Design review of a minibinder against an Oxalobacteraceae phage tail protein

The starting design was a 94-residue minibinder that laid its first helix and the edge of its third strand against a largely helical patch of the target, a phage tail protein from Oxalobacteraceae. All structures and effects on binding were predicted by computation, and none was measured.

Target sequence, possibly a single domain: MTQKYKVKVSNTVLVPVQGTLADSDGQAQPFKIVLVCERLAAKQLRTAFNTLNVVDIPQFLTPLIKGWREQDLVLEQDGTPAEFCSEALEALFNIAGIPQLVFNTYNAESAAKAKN

Starting binder sequence: SKEEREIKELLATFVFGIFGYLNNEESMSDEEKAGYIDEIKENWKKLKAFKGSSISFDEAEKAIKLIINGKTYTIKDDENVEELKELAEILKKQ

On the binder's first helix, Phe16 sat in a hydrophobic patch formed by target Leu40, Ala48, Leu52, Phe60, Pro63 and Leu64. On the strand, binder Thr74 and Lys76 made backbone hydrogen bonds to target Thr51 and Thr47. Each step was made from, and compared with, the best design so far, called the baseline.

Step 1. L11Y and S27V altered the first helix, where Leu11 rested against target Leu52 and Ser27 had no lasting contact. The pair came out behind in the prediction, and the binder could not be placed reliably. Tyrosine may have been too bulky beside Leu52, though it was not tested alone.

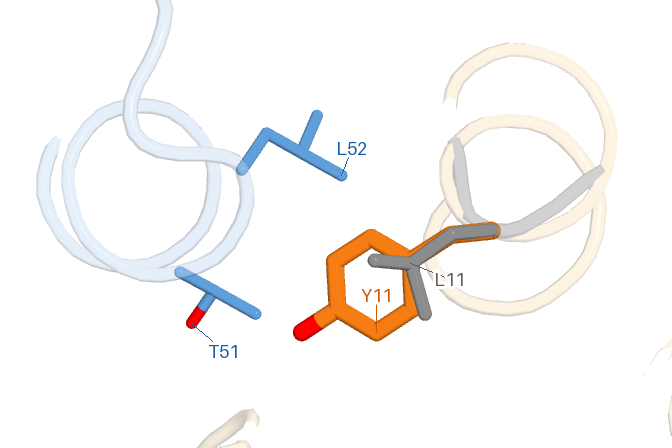
L11Y overlaid on the earlier pose, with the old side chain gray, the new one orange and target Thr51 and Leu52 blue. Dashes in these pictures mark polar contacts in a single prediction; some don't hold up in repeat predictions, and the text doesn't count them.

Step 2. E9R and E25K reversed charges on the first helix away from the contacts, while F19A removed a ring lying against target Gln44 and Thr47. Predicted affinity fell, and no dependable pose emerged. The starting arrangement may have relied on that ring, but the charge reversals could also have contributed.

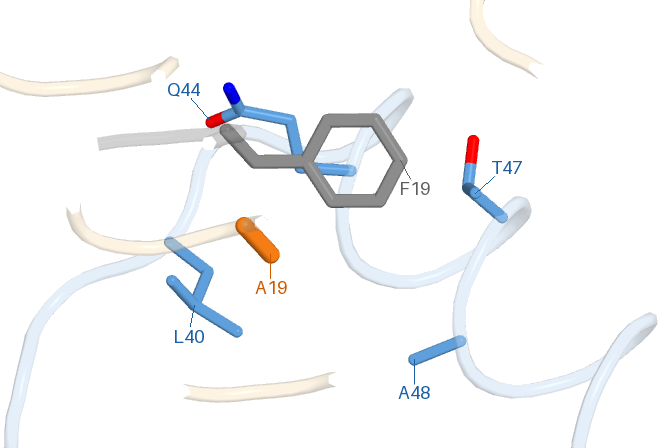
F19A beside target Leu40, Gln44, Thr47 and Ala48.

Step 3. F19A removed the same ring, N23S shortened a side chain hydrogen-bonded to target Gln44, and K93A altered a noncontacting site on the third helix. The result was a predicted loss, with the binder's placement uncertain. Trimming both neighbours of Gln44 may have left this pose too little support.

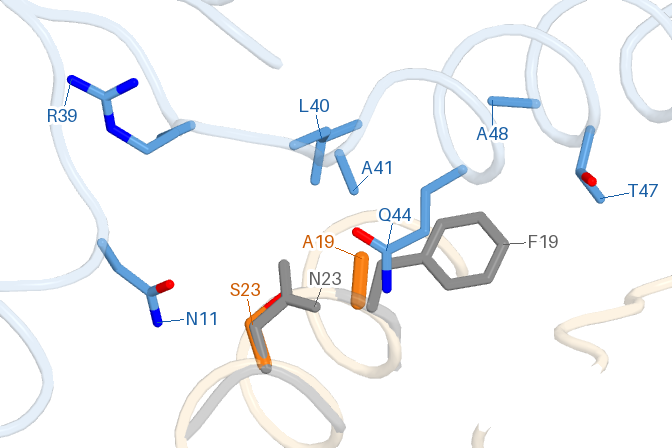
N23S and F19A overlaid on the earlier pose, near target Arg39, Leu40, Gln44 and Thr47.

Step 4. F16L reduced the residue in the hydrophobic patch, while E9R and Y36R put arginines at noncontacting sites on the first and second helices. Predicted affinity rose, and all three entered the baseline. The pose shifted: binder Leu16 settled against target Phe60, Pro63 and Leu64, binder Arg9 reached target Gln59, and binder Arg36 formed a salt bridge with target Glu38, despite target Lys66 nearby. Binder Lys76 lost its backbone bond to target Thr47. A more compact anchor and a new charge pair plausibly suited this seating, but their contributions could not be separated.

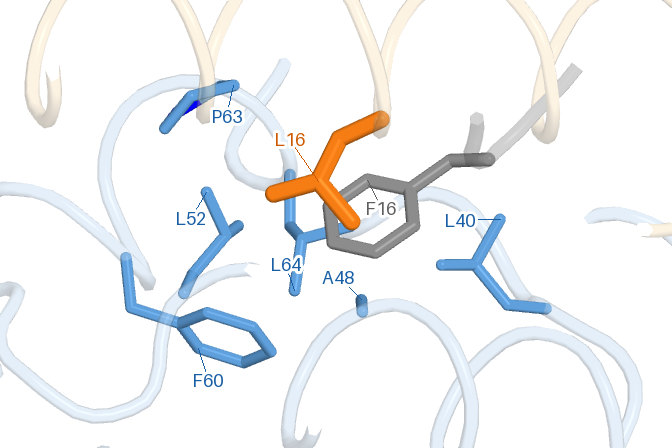
F16L among target Leu40, Ala48, Leu52, Phe60, Pro63 and Leu64.

Step 5. N23S alone replaced an asparagine that now hydrogen-bonded to the backbone of target Arg39. It was predicted to be helpful and was kept. The serine only grazed target Arg39, Leu40, Ala41 and Gln44, suggesting that a small side chain was worth more here than the asparagine's bond.

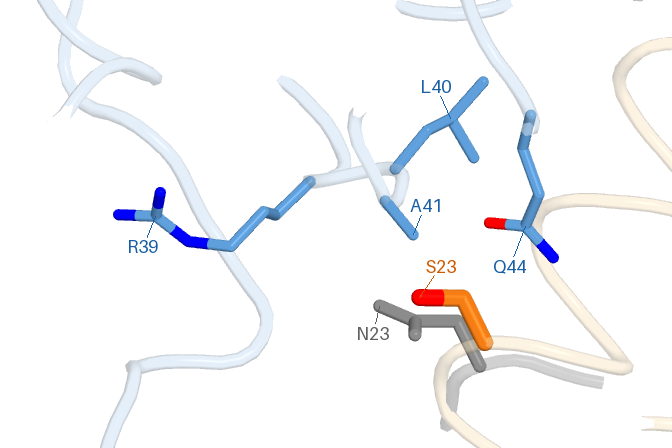
N23S beside target Arg39, Leu40, Ala41 and Gln44.

Step 6. L11Y, G20H and S23L enlarged three residues of the first helix. Binder Leu11 had leaned on target Leu52, while binder Gly20 and Ser23 lay lightly against the surface around target Leu40. Predicted affinity fell sharply, leaving no trustworthy pose. Added bulk along this close-fitting face probably kept the helix from seating.

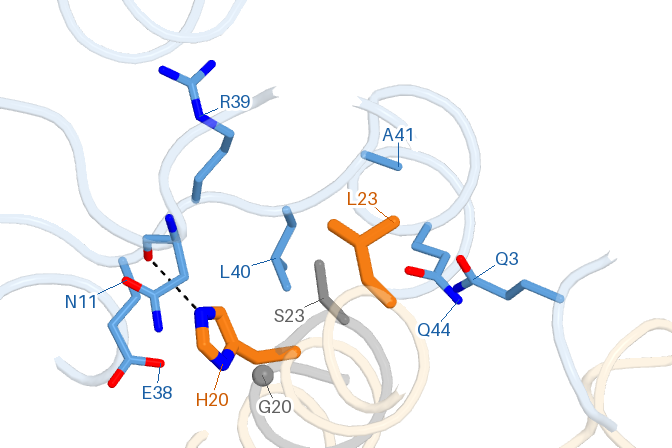
S23L and G20H near target Glu38, Arg39, Leu40, Ala41 and Gln44.

Step 7. F19A alone trimmed a residue that now contacted target Leu40, Gln44, Thr47 and Ala48, with a backbone hydrogen bond to Gln44. It was predicted to be harmless, and the baseline stayed as it was. The alanine still met target Leu40, binder Val15 gained target Thr51, and binder Ser23 reached Leu40 and bonded to the backbone of target Ala41. In the shifted pose, these neighbours apparently compensated for the ring.

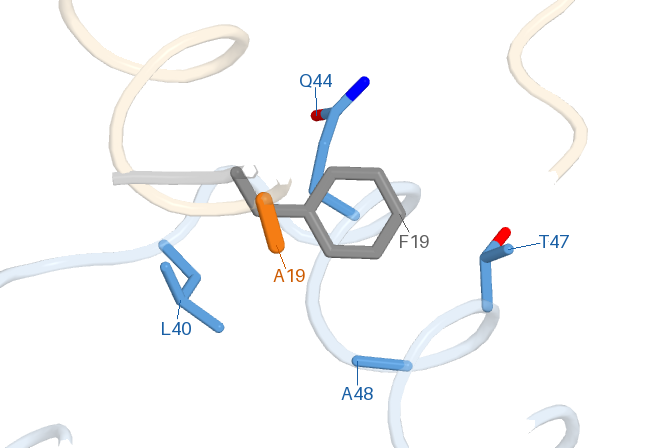
F19A with target Leu40, Gln44, Thr47 and Ala48.

Step 8. T13S removed a methyl group from a first-helix residue that brushed target Pro63, and W44G removed a noncontacting tryptophan from the second helix. The pair came out ahead in the prediction and was carried forward. The serine still brushed Pro63 and the glycine stayed off the target, so the contacts did not explain the gain.

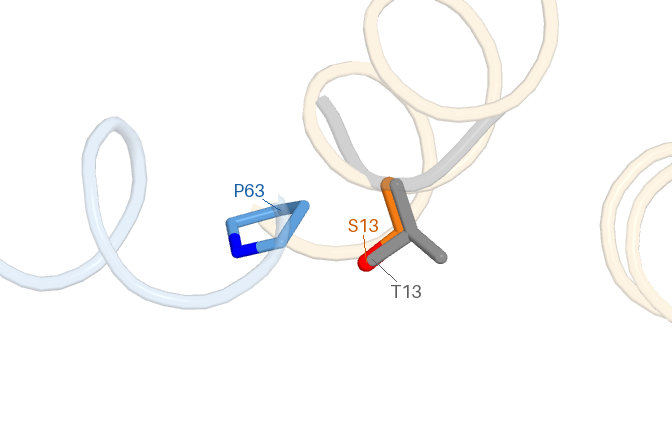
T13S beside target Pro63.

Step 9. E89K reversed a charge on the third helix, at a site with no stable target contact. Predicted affinity was essentially unchanged, and the change was not kept. The lysine also stayed clear of the target, probably too distant to matter.

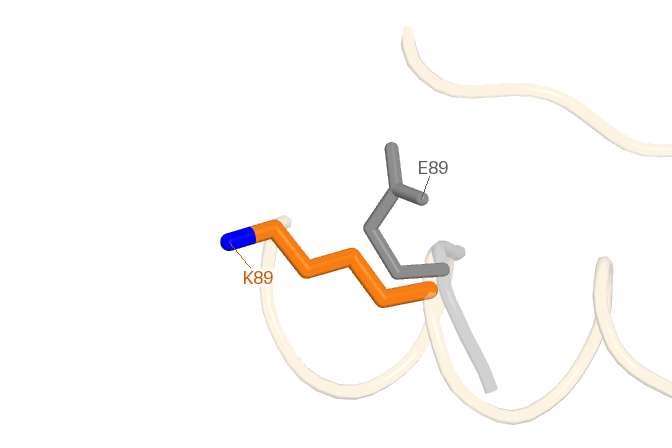
E89K, with no target residue close enough to draw.

Step 10. T74R changed the strand residue bonded to target Thr51, while E79R and V81P changed loop and third-helix residues that skimmed target Met1. The set was predicted to be harmful. Binder Arg74 kept the backbone bond, binder Arg79 hydrogen-bonded to target Gln3, and binder Pro81 made no lasting contact. Proline may have disturbed its helix, or a more positive loop may have suited nearby target Lys43 poorly.

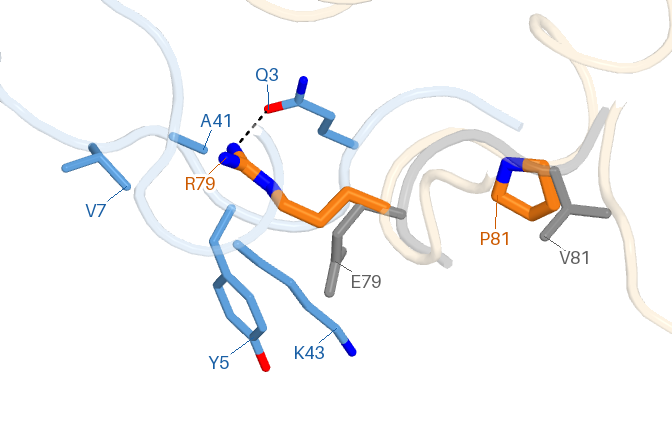
E79R and V81P near target Gln3, Tyr5, Val7, Ala41 and Lys43.

Step 11. K8T and A12E altered the first helix, where Lys8 lightly touched target Val55 and Gln59, and Ala12 grazed target Leu52, Gln59 and Pro63. A large predicted loss followed. The threonine stayed near Gln59, while the glutamate pressed against target Leu52, Gln59 and Phe60, hydrogen-bonding to Gln59 and the Phe60 backbone. Burying a charge beside hydrophobic residues may have cost more than those bonds returned.

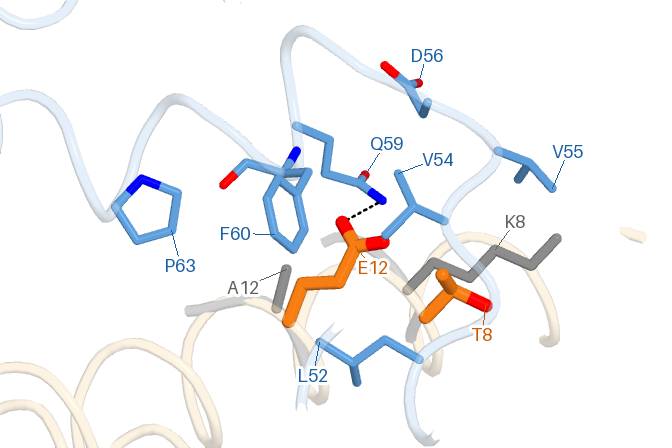
A12E and K8T near target Leu52, Val55, Gln59, Phe60 and Pro63.

Step 12. F19T replaced the ring lying between target Leu40 and Thr47, R36H replaced the salt-bridge partner of target Glu38, and E83D shortened a third-helix residue bonded to the backbone of target Met1. The variant came out far behind in the prediction, without a reliable placement. Mostly uncharged histidine would be a poor partner for Glu38, and branched threonine may have strained the first helix.

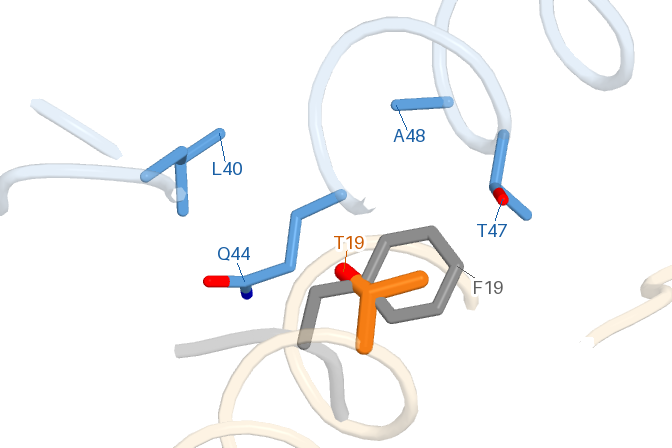
F19T beside target Leu40, Gln44, Thr47 and Ala48.

Step 13. L11K, A12Q and L16V changed three neighbours of target Leu52, of which Leu16 also met target Phe60, Pro63 and Leu64. Predicted affinity was lower. The lysine retained Leu52, the valine lost it, and the glutamine bonded to target Gln59 and the Phe60 backbone. Binder Ser23 gained contacts, but binder Phe19 lost target Leu40 and its bond to target Gln44. New polar bonds seemingly could not offset a poorer hydrophobic fit.

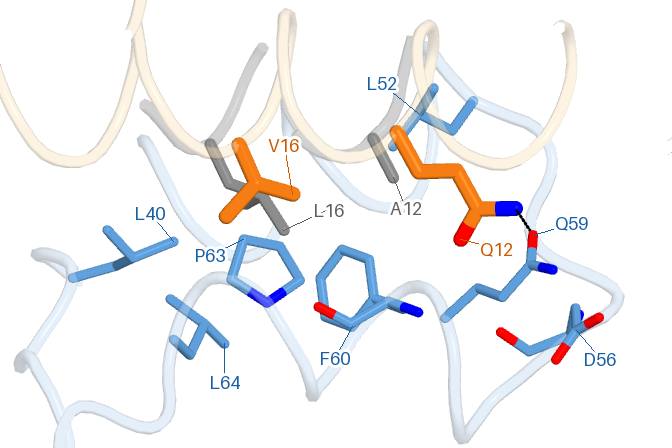
L16V and A12Q among target Leu52, Gln59, Phe60, Pro63 and Leu64.

Step 14. L22M altered a first-helix residue just reaching target Gln44, while E79A and N80D altered loop residues in slight contact with target Met1. Together they gave a predicted loss. The methionine stayed near Gln44, the alanine lost contact, and the aspartate skimmed the target's N-terminus. Binder Ser23 gained a hydrogen bond to Gln44 as binder Phe19 lost one. Removing the acid at binder position 79 may have mattered, but the contacts gave no clear cause.

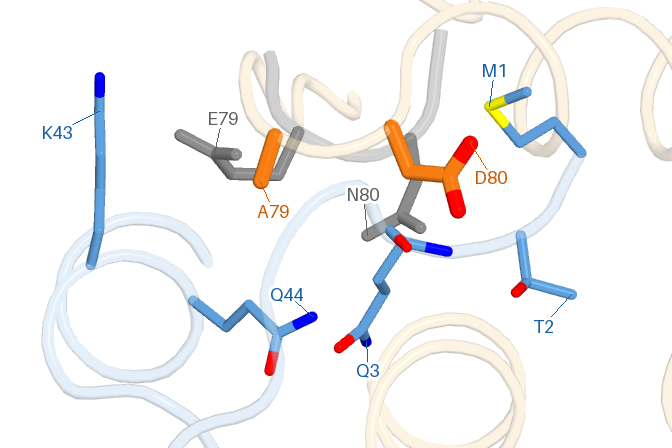
N80D and E79A near target Met1, Thr2, Gln3, Lys43 and Gln44.

Step 15. A12L alone enlarged the alanine that grazed target Leu52, Gln59 and Pro63. Predicted affinity fell. The leucine nestled against target Leu52, Gln59 and Phe60, and binder Lys8, Leu16 and Ser23 gained contacts, but binder Thr74 lost its backbone bond to target Thr51. Since glutamate and glutamine here had also accompanied losses, the site probably had little room, even for a hydrophobic group.

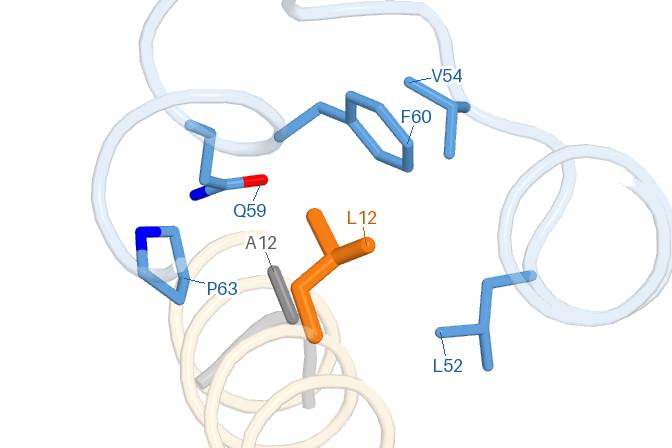
A12L beside target Leu52, Val54, Gln59, Phe60 and Pro63.

Step 16. R9E and E79K reversed the charges of residues in light contact with target Gln59 and Met1, respectively. The prediction put this pair behind the baseline. The new glutamate lay more closely against Gln59, while the lysine made no stable contact. Repulsion from target Lys43 was a possible cause, consistent with the other losses involving binder Glu79.

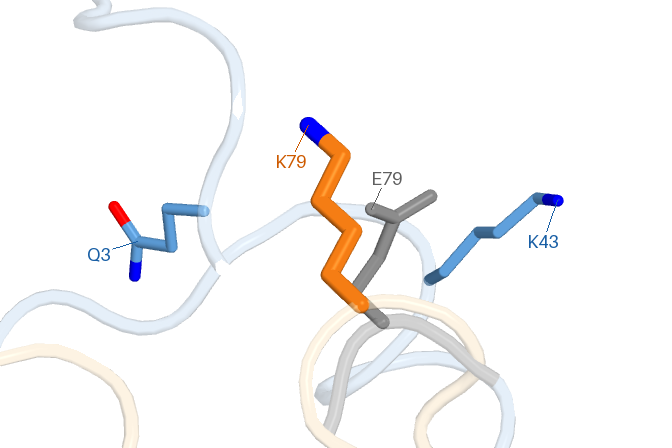
E79K near target Gln3 and Lys43.

Step 17. N24D changed a first-helix residue that contacted target Asn11 and hydrogen-bonded to target Glu38. Alongside it, Y73N and K76Y changed strand residues resting on target Thr51 and brushing target Thr47. Predicted affinity was far lower, and the pose was unresolved. Aspartate would set a negative charge against Glu38 in place of a hydrogen-bond donor, though the strand changes may have shared the blame.

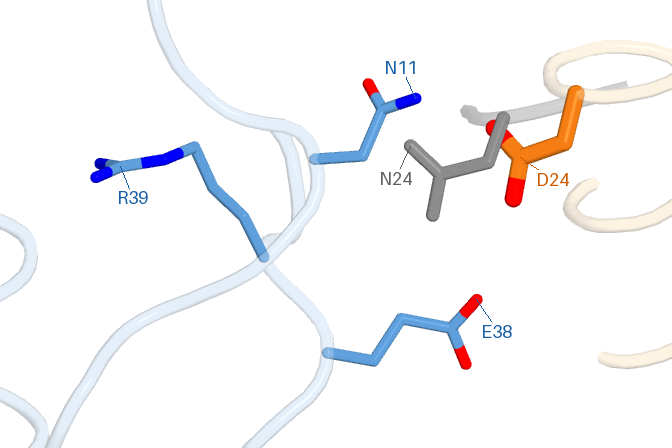
N24D overlaid on the earlier pose, with target Asn11, Glu38 and Arg39.

Step 18. F19A was tried alone on the current baseline, again removing the ring from target Leu40, Gln44, Thr47 and Ala48. Predicted affinity held level, and the change was not adopted. The alanine touched Leu40 and Gln44, and binder Val15 and Ser23 gained the same contacts as in step 7. Binder Tyr73 left target Thr51, and binder Arg36 was no longer close to target Lys66. These shifts appeared to cancel out.

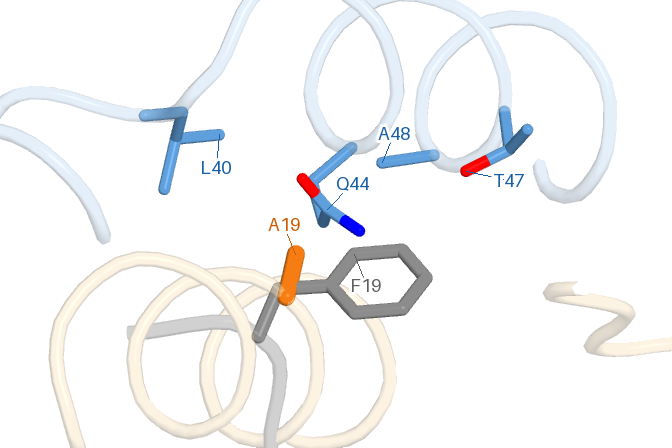
F19A near target Leu40, Gln44, Thr47 and Ala48.

Step 19. F19A removed that ring again, joined by E25K at a noncontacting helix site and K76P at the strand residue that brushed target Thr47. The combination brought a predicted gain and became the baseline. Proline sat against Thr47, the alanine met target Leu40 and Gln44, and the new lysine stayed free. Binder Val15, Leu22 and Ser23 gained target Thr51, Gln44 and Leu40, respectively, while binder Tyr73 lost Thr51. Because F19A alone was neutral, the gain probably required at least one of its companions, with the rigid, contacting proline the likelier candidate.

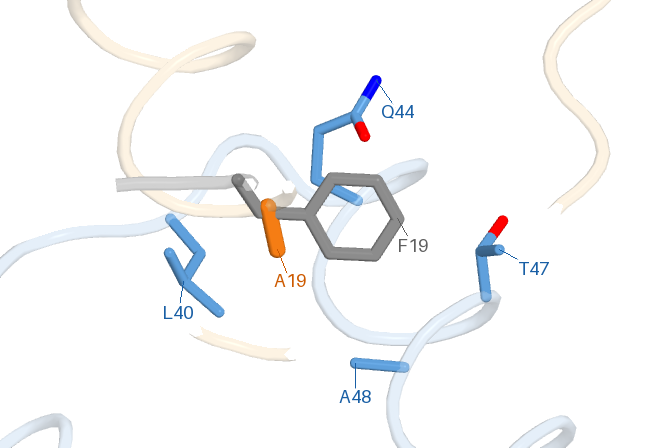
F19A shown with target Leu40, Gln44, Thr47 and Ala48.

The design from step 19 was the best overall, far ahead of the start in the prediction and with a confidently modelled interface. It carried E9R, T13S, F16L, F19A, N23S, E25K, Y36R, W44G and K76P.

Final binder sequence: SKEEREIKRLLASFVLGIAGYLSNKESMSDEEKAGRIDEIKENGKKLKAFKGSSISFDEAEKAIKLIINGKTYTIPDDENVEELKELAEILKKQ

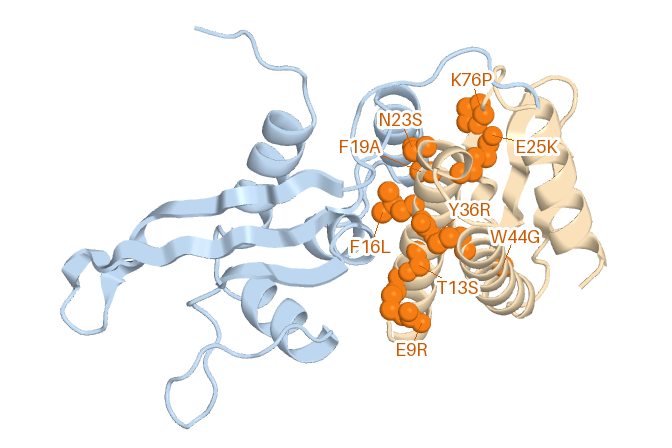
The final complex, with the target pale blue, the binder pale orange and side chains that differ from the start as orange spheres.

For this target, the predictions favor a close-lying helix with compact hydrophobic side chains: binder Val15 against target Ala48, Thr51 and Leu52, and binder Leu16 against target Phe60, Pro63 and Leu64. Binder position 19 accepts phenylalanine or alanine in the shifted pose, and position 23 suits a small serine bonding to the backbone of target Ala41. Around this core, they favor a donor and a positive charge, binder Asn24 and Arg36, facing target Glu38. They also favor the backbone bond from binder Thr74 to target Thr51, binder Pro76 against target Thr47, and an acidic loop, binder Asp77, Asp78 and Glu79, forming salt bridges with target Lys43.

The predictions disfavor enlarging binder Ala12, even when that adds contacts. On the less certain evidence of combined changes, they also argue against bulkier residues at binder positions 11, 20 and 23, an acid at 24, and loss of the charge at 36 or 79.